Biochemist: The target is a DUF4440 domain-containing protein from Chromobacterium: MEDTDRLYRHLIDKEAALLTKAIRRDVAMLDRMIADDFLEFGASGTAFGKREVLQQLPAAEDGPAIHAQDFQARRLGEDVVQITFKSVRAPASSAPRYTLRSSIWRRRDNAWQMVFHQGTVTEPFAVV

The starting nanobody, numbered sequentially, is: EVQLLESGGGLVQPGGSLRLSCAASGFTFSRYDMSWVRQAPGKGPEWVSGIQGGTGSIYYARSVKGRFTISRDNSKNTLYLQMNSLRAEDTAVYYCARERWDDYFTPVSDPFDYRGQGTLVTVSS

The predicted pose of the binder on its target:
Amino acid sequence: MEDTDRLYRHLIDKEAALLTKAIRRDVAMLDRMIADDFLEFGASGTAFGKREVLQQLPAAEDGPAIHAQDFQARRLGEDVVQITFKSVRAPASSAPRYTLRSSIWRRRDNAWQMVFHQGTVTEPFAVV
Amino acid sequence: EVQLLESGGGLVQPGGSLRLSCAASGFTFSRYDMSWVRQAPGKGPEWVSGIQGGTGSIYYARSVKGRFTISRDNSKNTLYLQMNSLRAEDTAVYYCARERWDDYFTPVSDPFDYRGQGTLVTVSS
């Protein structure tokens, strides 16, 4: 197994951890995992950075869980990996929302941080 | 100002049908995902059905799938719910709701940012 495959699994695990309540409520962990120059183009049509994430996400009330599947990773450069995946909000009291997602992870000082995320609303897909 | 006005509720016998309408104004209707949400007496709100603005994809709660049909007419800014094979447990106030989009790192606790006043559907046994 190549070191690249281990890196991809490592970064996919970090991406999945960011979906958990434990990590999303942990300001220190979010600060370590998200780059200072982070940018999100949200599925809502908004654009925002790390400051907004650290201020808003840990204080947010519990929302519906986000299920993620079909993770793929590819190396765009020595220090740059793109992760793509599909997500759906777990239906409870609302319509399911299906989203295609892309994250860019960058290594700096031997630490990998997310530098970019974009979500795109899409048609239903089979949930596994 | 966003406005959602539901109509079409009433009293119906079990097995009967009703068609609900929701007139929308104050926003670009075709761009927004829309839902029907119902609230039975003494119970919390229950999502019934939704339809996406962009893709037109349609979703139903398991309790109504096969019996209810959601549709929209973007030229008339109107959302519809055709309810067939009605049962006593379908008795509720039905609300038209505009879905709020959330983002990866900025979730929202309420999936709907606007609701109408509702229309009462009573299915008498």
């Amino acid at each position: 197994m190549e070191d690249t495959d281990r890196l991809y699994r490592h970064l996919i695990d970090k991406e999945a951890a960011l979906l958990t309540k434990a990590i999303r409520r942990d300001v220190a962990m979010l600060d370590r995992m998200i780059a200072d120059d982070f940018l999100e183009f949200g599925a809502s049509g908004t654009a925002f950075g790390k400051r907004e994430v650290l201020q808003q996400l840990p204080a947010a009330e519990d929302g519906p869980a986000i299920h993620a599947q079909d993770f793929q990773a590819r190396r765009l450069g020595e220090d740059v990996v793109q992760i793509t995946f599909k997500s759906v909000r777990a239906p409870a009291s609302s319509a399911p929302r299906y989203t295609l997602r892309s994250s860019i992870w960058r290594r700096r000082d031997n630490a990998w941080q997310m530098v970019f995320h974009q979500g795109t609303v899409t048609e239903p897909f089979a949930v596994v | 100002e966003v406005q959602l006005l539901e109509s079409g509720g009433g009293l119906v016998q079990p097995g009967g049908s009703l068609r609900l309408s929701c007139a929308a104004s104050g926003f670009t209707f075709s761009r927004y995902d829309m839902s029907w949400v119902r609230q039975a007496p003494g119970k919390g709100p229950e999502w019934v059905s939704g339809i996406q603005g962009g893709t037109g994809s349609i979703y139903y709660a398991r309790s109504v799938k096969g019996r209810f049909t959601i549709s929209r007419d973007n030229s008339k800014n109107t959302l519809y719910l055709q309810m067939n094979s009605l049962r006593a447990e379908d008795t509720a106030v039905y609300y038209c709701a505009r879905e709020r989009w959330d983002d990866y790192f900025t979730p929202v606790s309420d999936p709907f940012d606007y609701r109408g006043q509702g229309t009462l559907v009573t299915v008498s046994s």

Structural biologist: Every structure and outcome here comes from prediction, with no measured affinities behind them.

Biochemist: In the binder's CDR3, D103 hydrogen-bonds to target A43, S44 and T46 and touches G42 and F48, close to the like-charged E40. Would you expect D103G to bind more strongly or more weakly?

Structural biologist: More weakly, with no reliably predicted placement. Losing the hydrogen bonds probably outweighs any relief from charge repulsion.

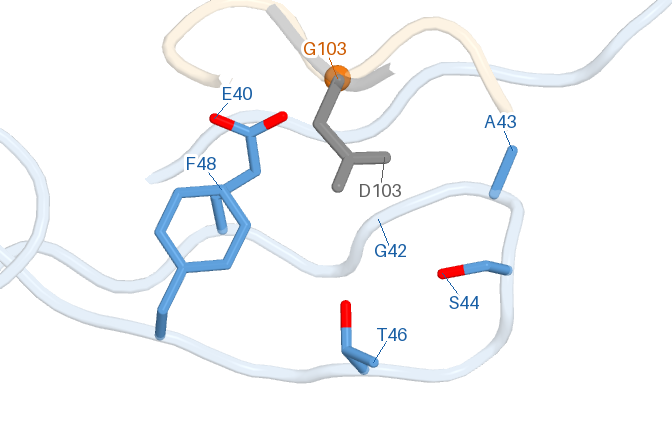
Binder D103G is shown with the old residue gray, the new one orange, and target E40, S44, T46 and F48 blue. Here and below, any dashes link polar atoms that lie close in one sampled model; a bond that most other predictions lack is treated as absent in the text.

Biochemist: Binder Y104 hydrogen-bonds to target E15 and lies against L19, F85, R101 and H117. Would Y104W beat the starting design?

Structural biologist: Probably not; it is predicted to fall short, and its position is uncertain. Tryptophan may be too bulky here, and it lacks tyrosine's hydroxyl.

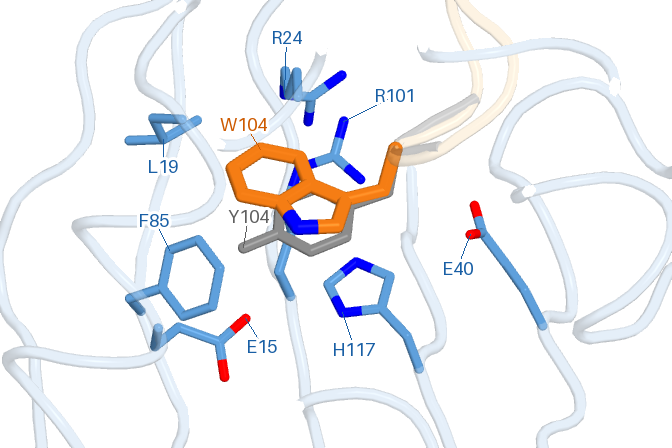
Binder Y104W is shown among target E15, L19, F85, R101 and H117.

Biochemist: Y104E, F105M and F112S change that tyrosine, the ring touching target L18, I34, F38, V53, L57 and M114, and the ring against target S94. Do they give a stronger partner?

Structural biologist: No, a weaker one in the prediction, without a dependable pose. Removing so much aromatic surface plausibly costs packing, but I can't single out a substitution.

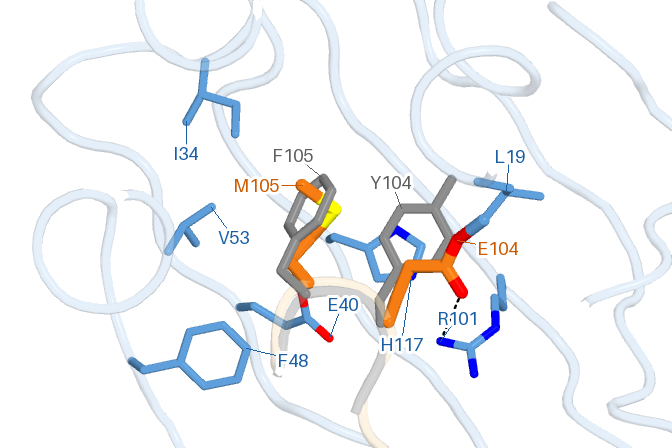
Binder F105M and Y104E appear with target L19, I34, V53, R101 and H117.

Biochemist: Binder Y59, in CDR2, touches target A95, P96 and P124, while binder T106 touches target F48. True or false: Y59W and T106W, together with D103L, weaken binding.

Structural biologist: True, as modelled, and the arrangement is unresolved. Leucine cannot make aspartate's side-chain hydrogen bonds, though either tryptophan could also contribute.

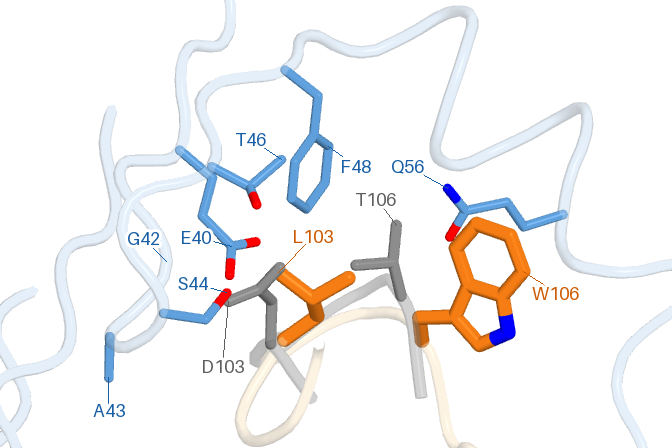
Binder D103L and T106W appear with target S44, T46, F48 and Q56.

Biochemist: T55 in CDR2 rests against target E123. Would you call T55R stronger or weaker?

Structural biologist: Neither; predicted binding is comparable, so threonine stays. Arginine still touches E123, but the opposite charges form no modelled salt bridge.

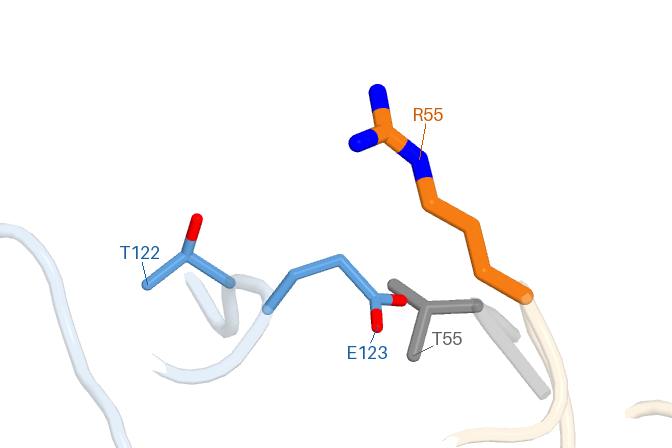
Binder T55R is shown beside target T122 and E123.

Biochemist: D103Y puts a ring where the binder's aspartate hydrogen-bonds to target S44 and T46. Would it beat the current lead?

Structural biologist: Probably not; it ranks lower and cannot be placed with confidence. With glycine also falling short, the site seems to prefer a compact hydrogen-bond acceptor.

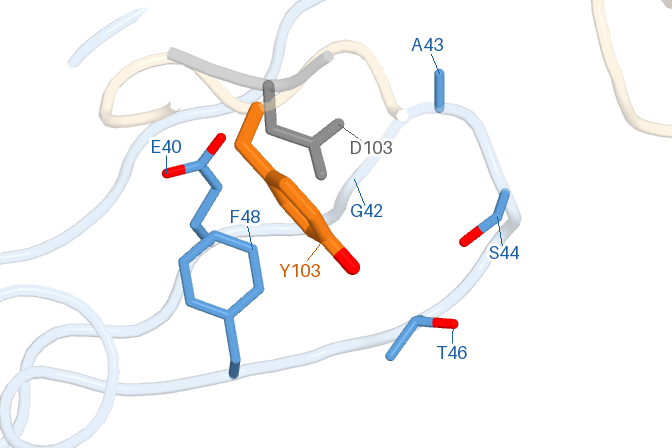
Binder D103Y is shown with target E40, A43, S44, T46 and F48.

Biochemist: Could you check whether Y104D, replacing the ring beside target R101 and H117, gives a stronger partner?

Structural biologist: It gives a weaker predicted partner, with no trustworthy pose. Aspartate probably cannot fill the ring's space, even with an arginine nearby to attract it.

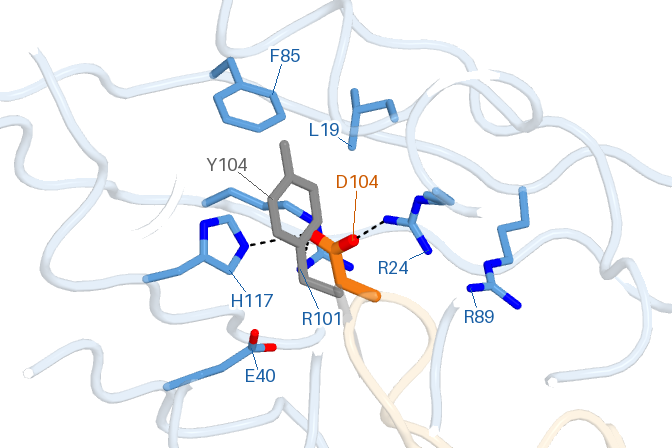
Binder Y104D appears with target L19, R24, F85, R101 and H117.

Biochemist: W101 in CDR3 leans on target S44 and R97. True or false: W101D weakens binding.

Structural biologist: False; predicted binding barely shifts, and tryptophan stays. Aspartate touches target A43 and S44 and forms a salt bridge with R97, perhaps offsetting the lost ring.

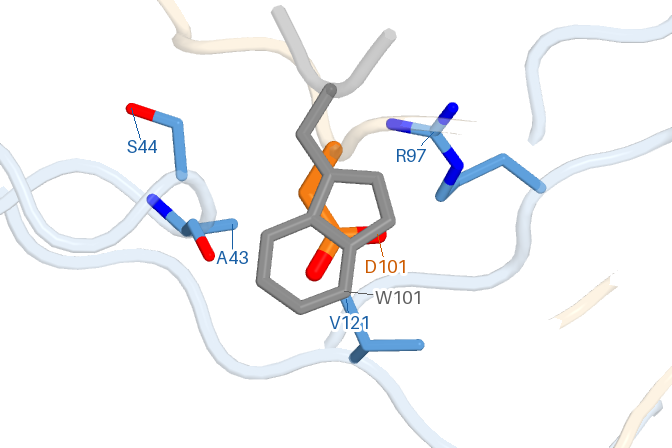
Binder W101D is shown with target A43, S44, R97 and V121.

Biochemist: Binder F112 contacts target S94. Is F112P stronger or weaker?

Structural biologist: Weaker, by prediction, and its docking is uncertain. That small contact hardly explains it; proline may distort CDR3, or the ring may support the loop.

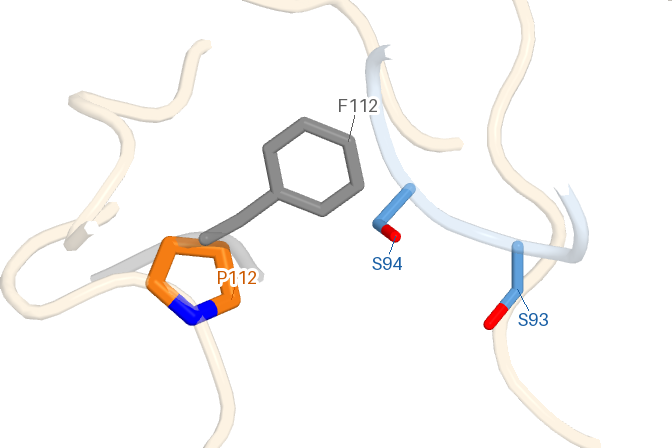
Binder F112P appears beside target S93 and S94.

Biochemist: Suppose T106G were built, removing the side chain against target F48. Would it beat the current lead?

Structural biologist: Probably not; they come out even, so threonine stays. Glycine only grazes target F48 and L57, and binder W101, P107 and P111 lose their respective contacts with target R97, L57 and S94. Threonine apparently contributes little.

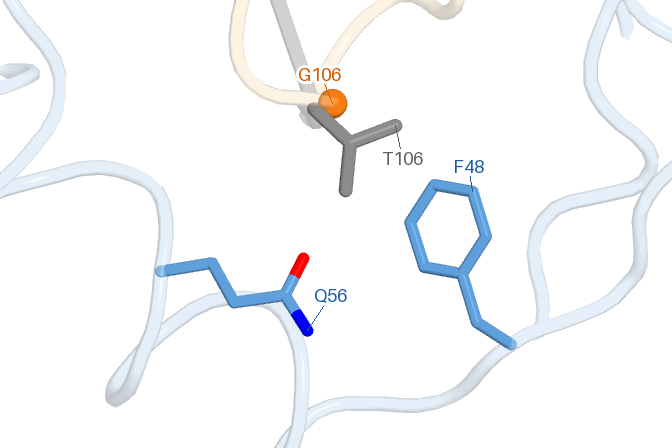
Binder T106G is shown with target F48 and Q56.

Biochemist: Binder F105 sits in the hydrophobic patch around target I34 and F38, binder S109 brushes target E61, and binder P111 meets target S94. Do F105G, S109A and P111K give a stronger partner?

Structural biologist: No, the prediction is weaker, with no credible placement. I suspect the emptied hydrophobic patch, but the other substitutions could matter too.

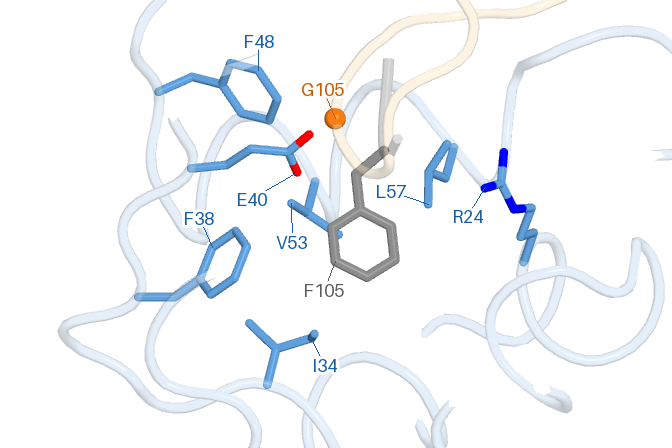
Binder F105G appears with target I34, F38, V53 and L57.

Biochemist: Y59F, P107I and S109K change the binder's contacts with target A95, P96 and P124, with L57, and with E61, respectively. True or false: they weaken binding.

Structural biologist: False; predicted binding is far stronger, and this variant becomes the current lead. F59 keeps its neighbours and adds target Y98. I107 lightly brushes target residues including L57, A60 and E61, while K109 settles against E61. Better packing and a lysine near an acid may both help, but their shares can't be separated.

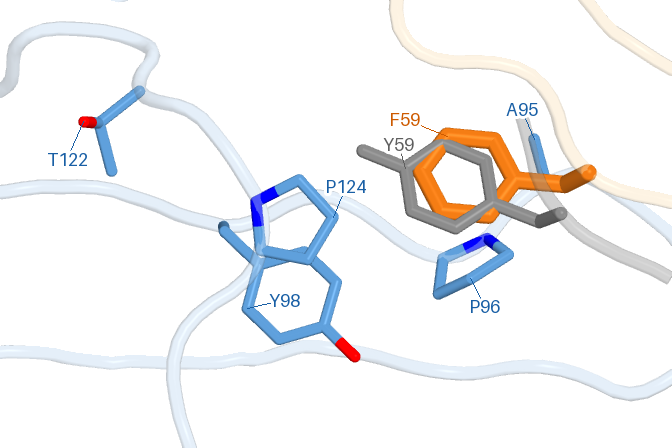
Binder Y59F is shown among target A95, P96, Y98 and P124.

Biochemist: With that ring now against target A95, P96, Y98 and P124, would F59Q be stronger or weaker?

Structural biologist: Far weaker, as computed. Glutamine keeps A95 and P96 but loses Y98 and P124. Binder S57 also loses target P124, though binder D103 gains packing against target S44. This proline-rich surface seems to want an aromatic ring.

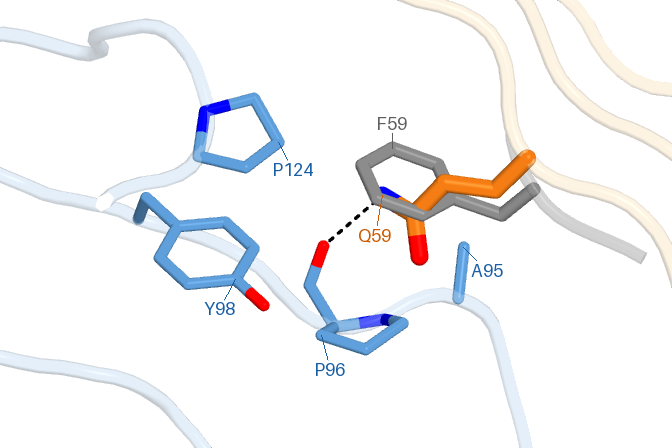
Binder F59Q appears with target A95, P96, Y98 and P124.

Biochemist: In the current lead, W101 touches target S44, R97 and V121. Would W101Y bind better?

Structural biologist: Probably not; they are predicted to be even, so tryptophan remains. Tyrosine keeps S44 and R97 and trades V121 for target A43. Together with the aspartate result, that suggests a tolerant position.

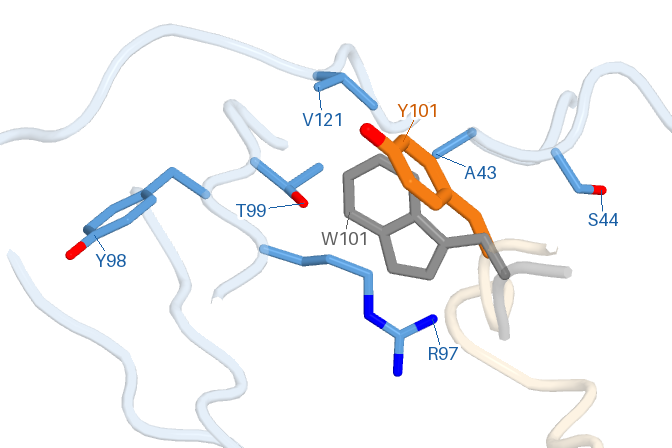
Binder W101Y is shown with target A43, S44, R97 and V121.

Biochemist: Binder P111 rests on target S94. Could you check whether P111A gives a stronger partner?

Structural biologist: It gives a far weaker one in the prediction. Alanine only skims target S93 and S94, although binder D102 gains a salt bridge with target R97. Since T106G loses the P111 contact without penalty, proline's rigidity may matter more than its packing.

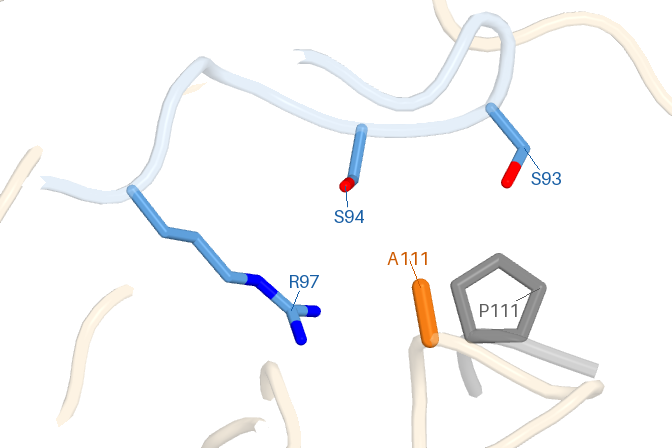
Binder P111A appears with target S93, S94 and R97.

Biochemist: Binder T106 still lies against target F48. True or false: T106I weakens binding.

Structural biologist: False; modelled binding strengthens, making this the current lead. Isoleucine keeps F48 and reaches E52 and Q56 on a target helix, while binder D102 loses its packing against target R89. The larger nonpolar side chain probably covers surface that threonine leaves open.

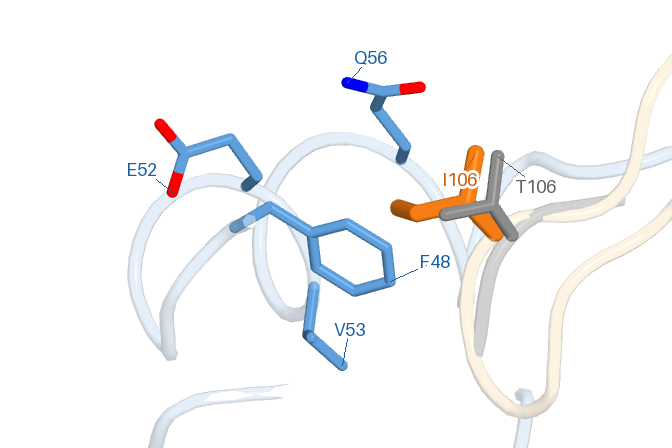
Binder T106I is shown with target F48, E52, V53 and Q56.

Biochemist: D102 in CDR3 forms a salt bridge with target R89. Would you call D102S stronger or weaker?

Structural biologist: Stronger, by prediction, so it becomes the current lead. Serine gives up the bridge and only grazes target R89 and R97. However, the backbone of binder D103 now hydrogen-bonds to R89, and binder W101 gains contact with target A43. The smaller, neutral residue may let the loop settle better.

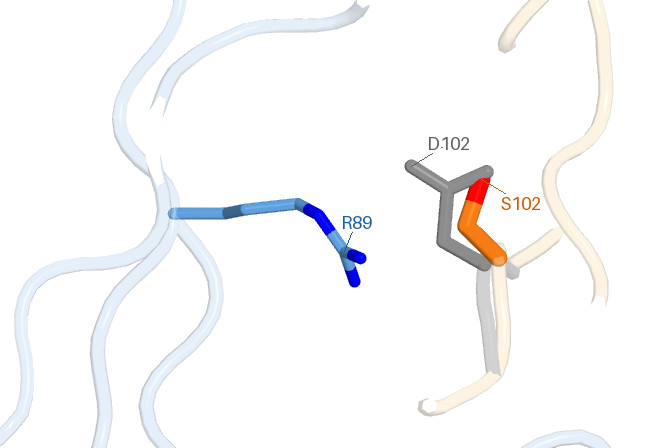
Binder D102S appears beside target R89.

Biochemist: Which variant is best overall?

Structural biologist: The one carrying Y59F, D102S, T106I, P107I and S109K, which ranks far above the start and has a confidently predicted interface: EVQLLESGGGLVQPGGSLRLSCAASGFTFSRYDMSWVRQAPGKGPEWVSGIQGGTGSIFYARSVKGRFTISRDNSKNTLYLQMNSLRAEDTAVYYCARERWSDYFIIVKDPFDYRGQGTLVTVSS

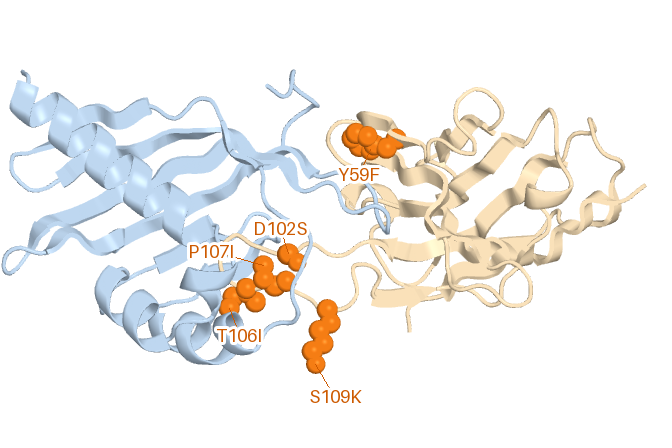
The whole final complex shows the target pale blue, the binder pale orange, and side chains that differ from the start as orange spheres.

Biochemist: What does this target want from a binder?

Structural biologist: The predictions favor a CDR3 built around D103, Y104 and F105. Aspartate hydrogen-bonds to target A43, S44 and T46, tyrosine combines ring packing with a bond to target E15, and phenylalanine covers the hydrophobic patch, though no variant changes it alone. Both aromatic residues also hydrogen-bond to target E40 through their backbones.

Around that core, they favor an aromatic ring at binder position 59, a small neutral serine at 102, a nonpolar isoleucine at 106, proline at 111 and phenylalanine at 112. I107 and K109 are supported only together with F59, while positions 55 and 101 tolerate the substitutions tried. They argue against replacing D103 or Y104, putting a flexible polar side chain at 59, removing the proline at 111 or adding one at 112.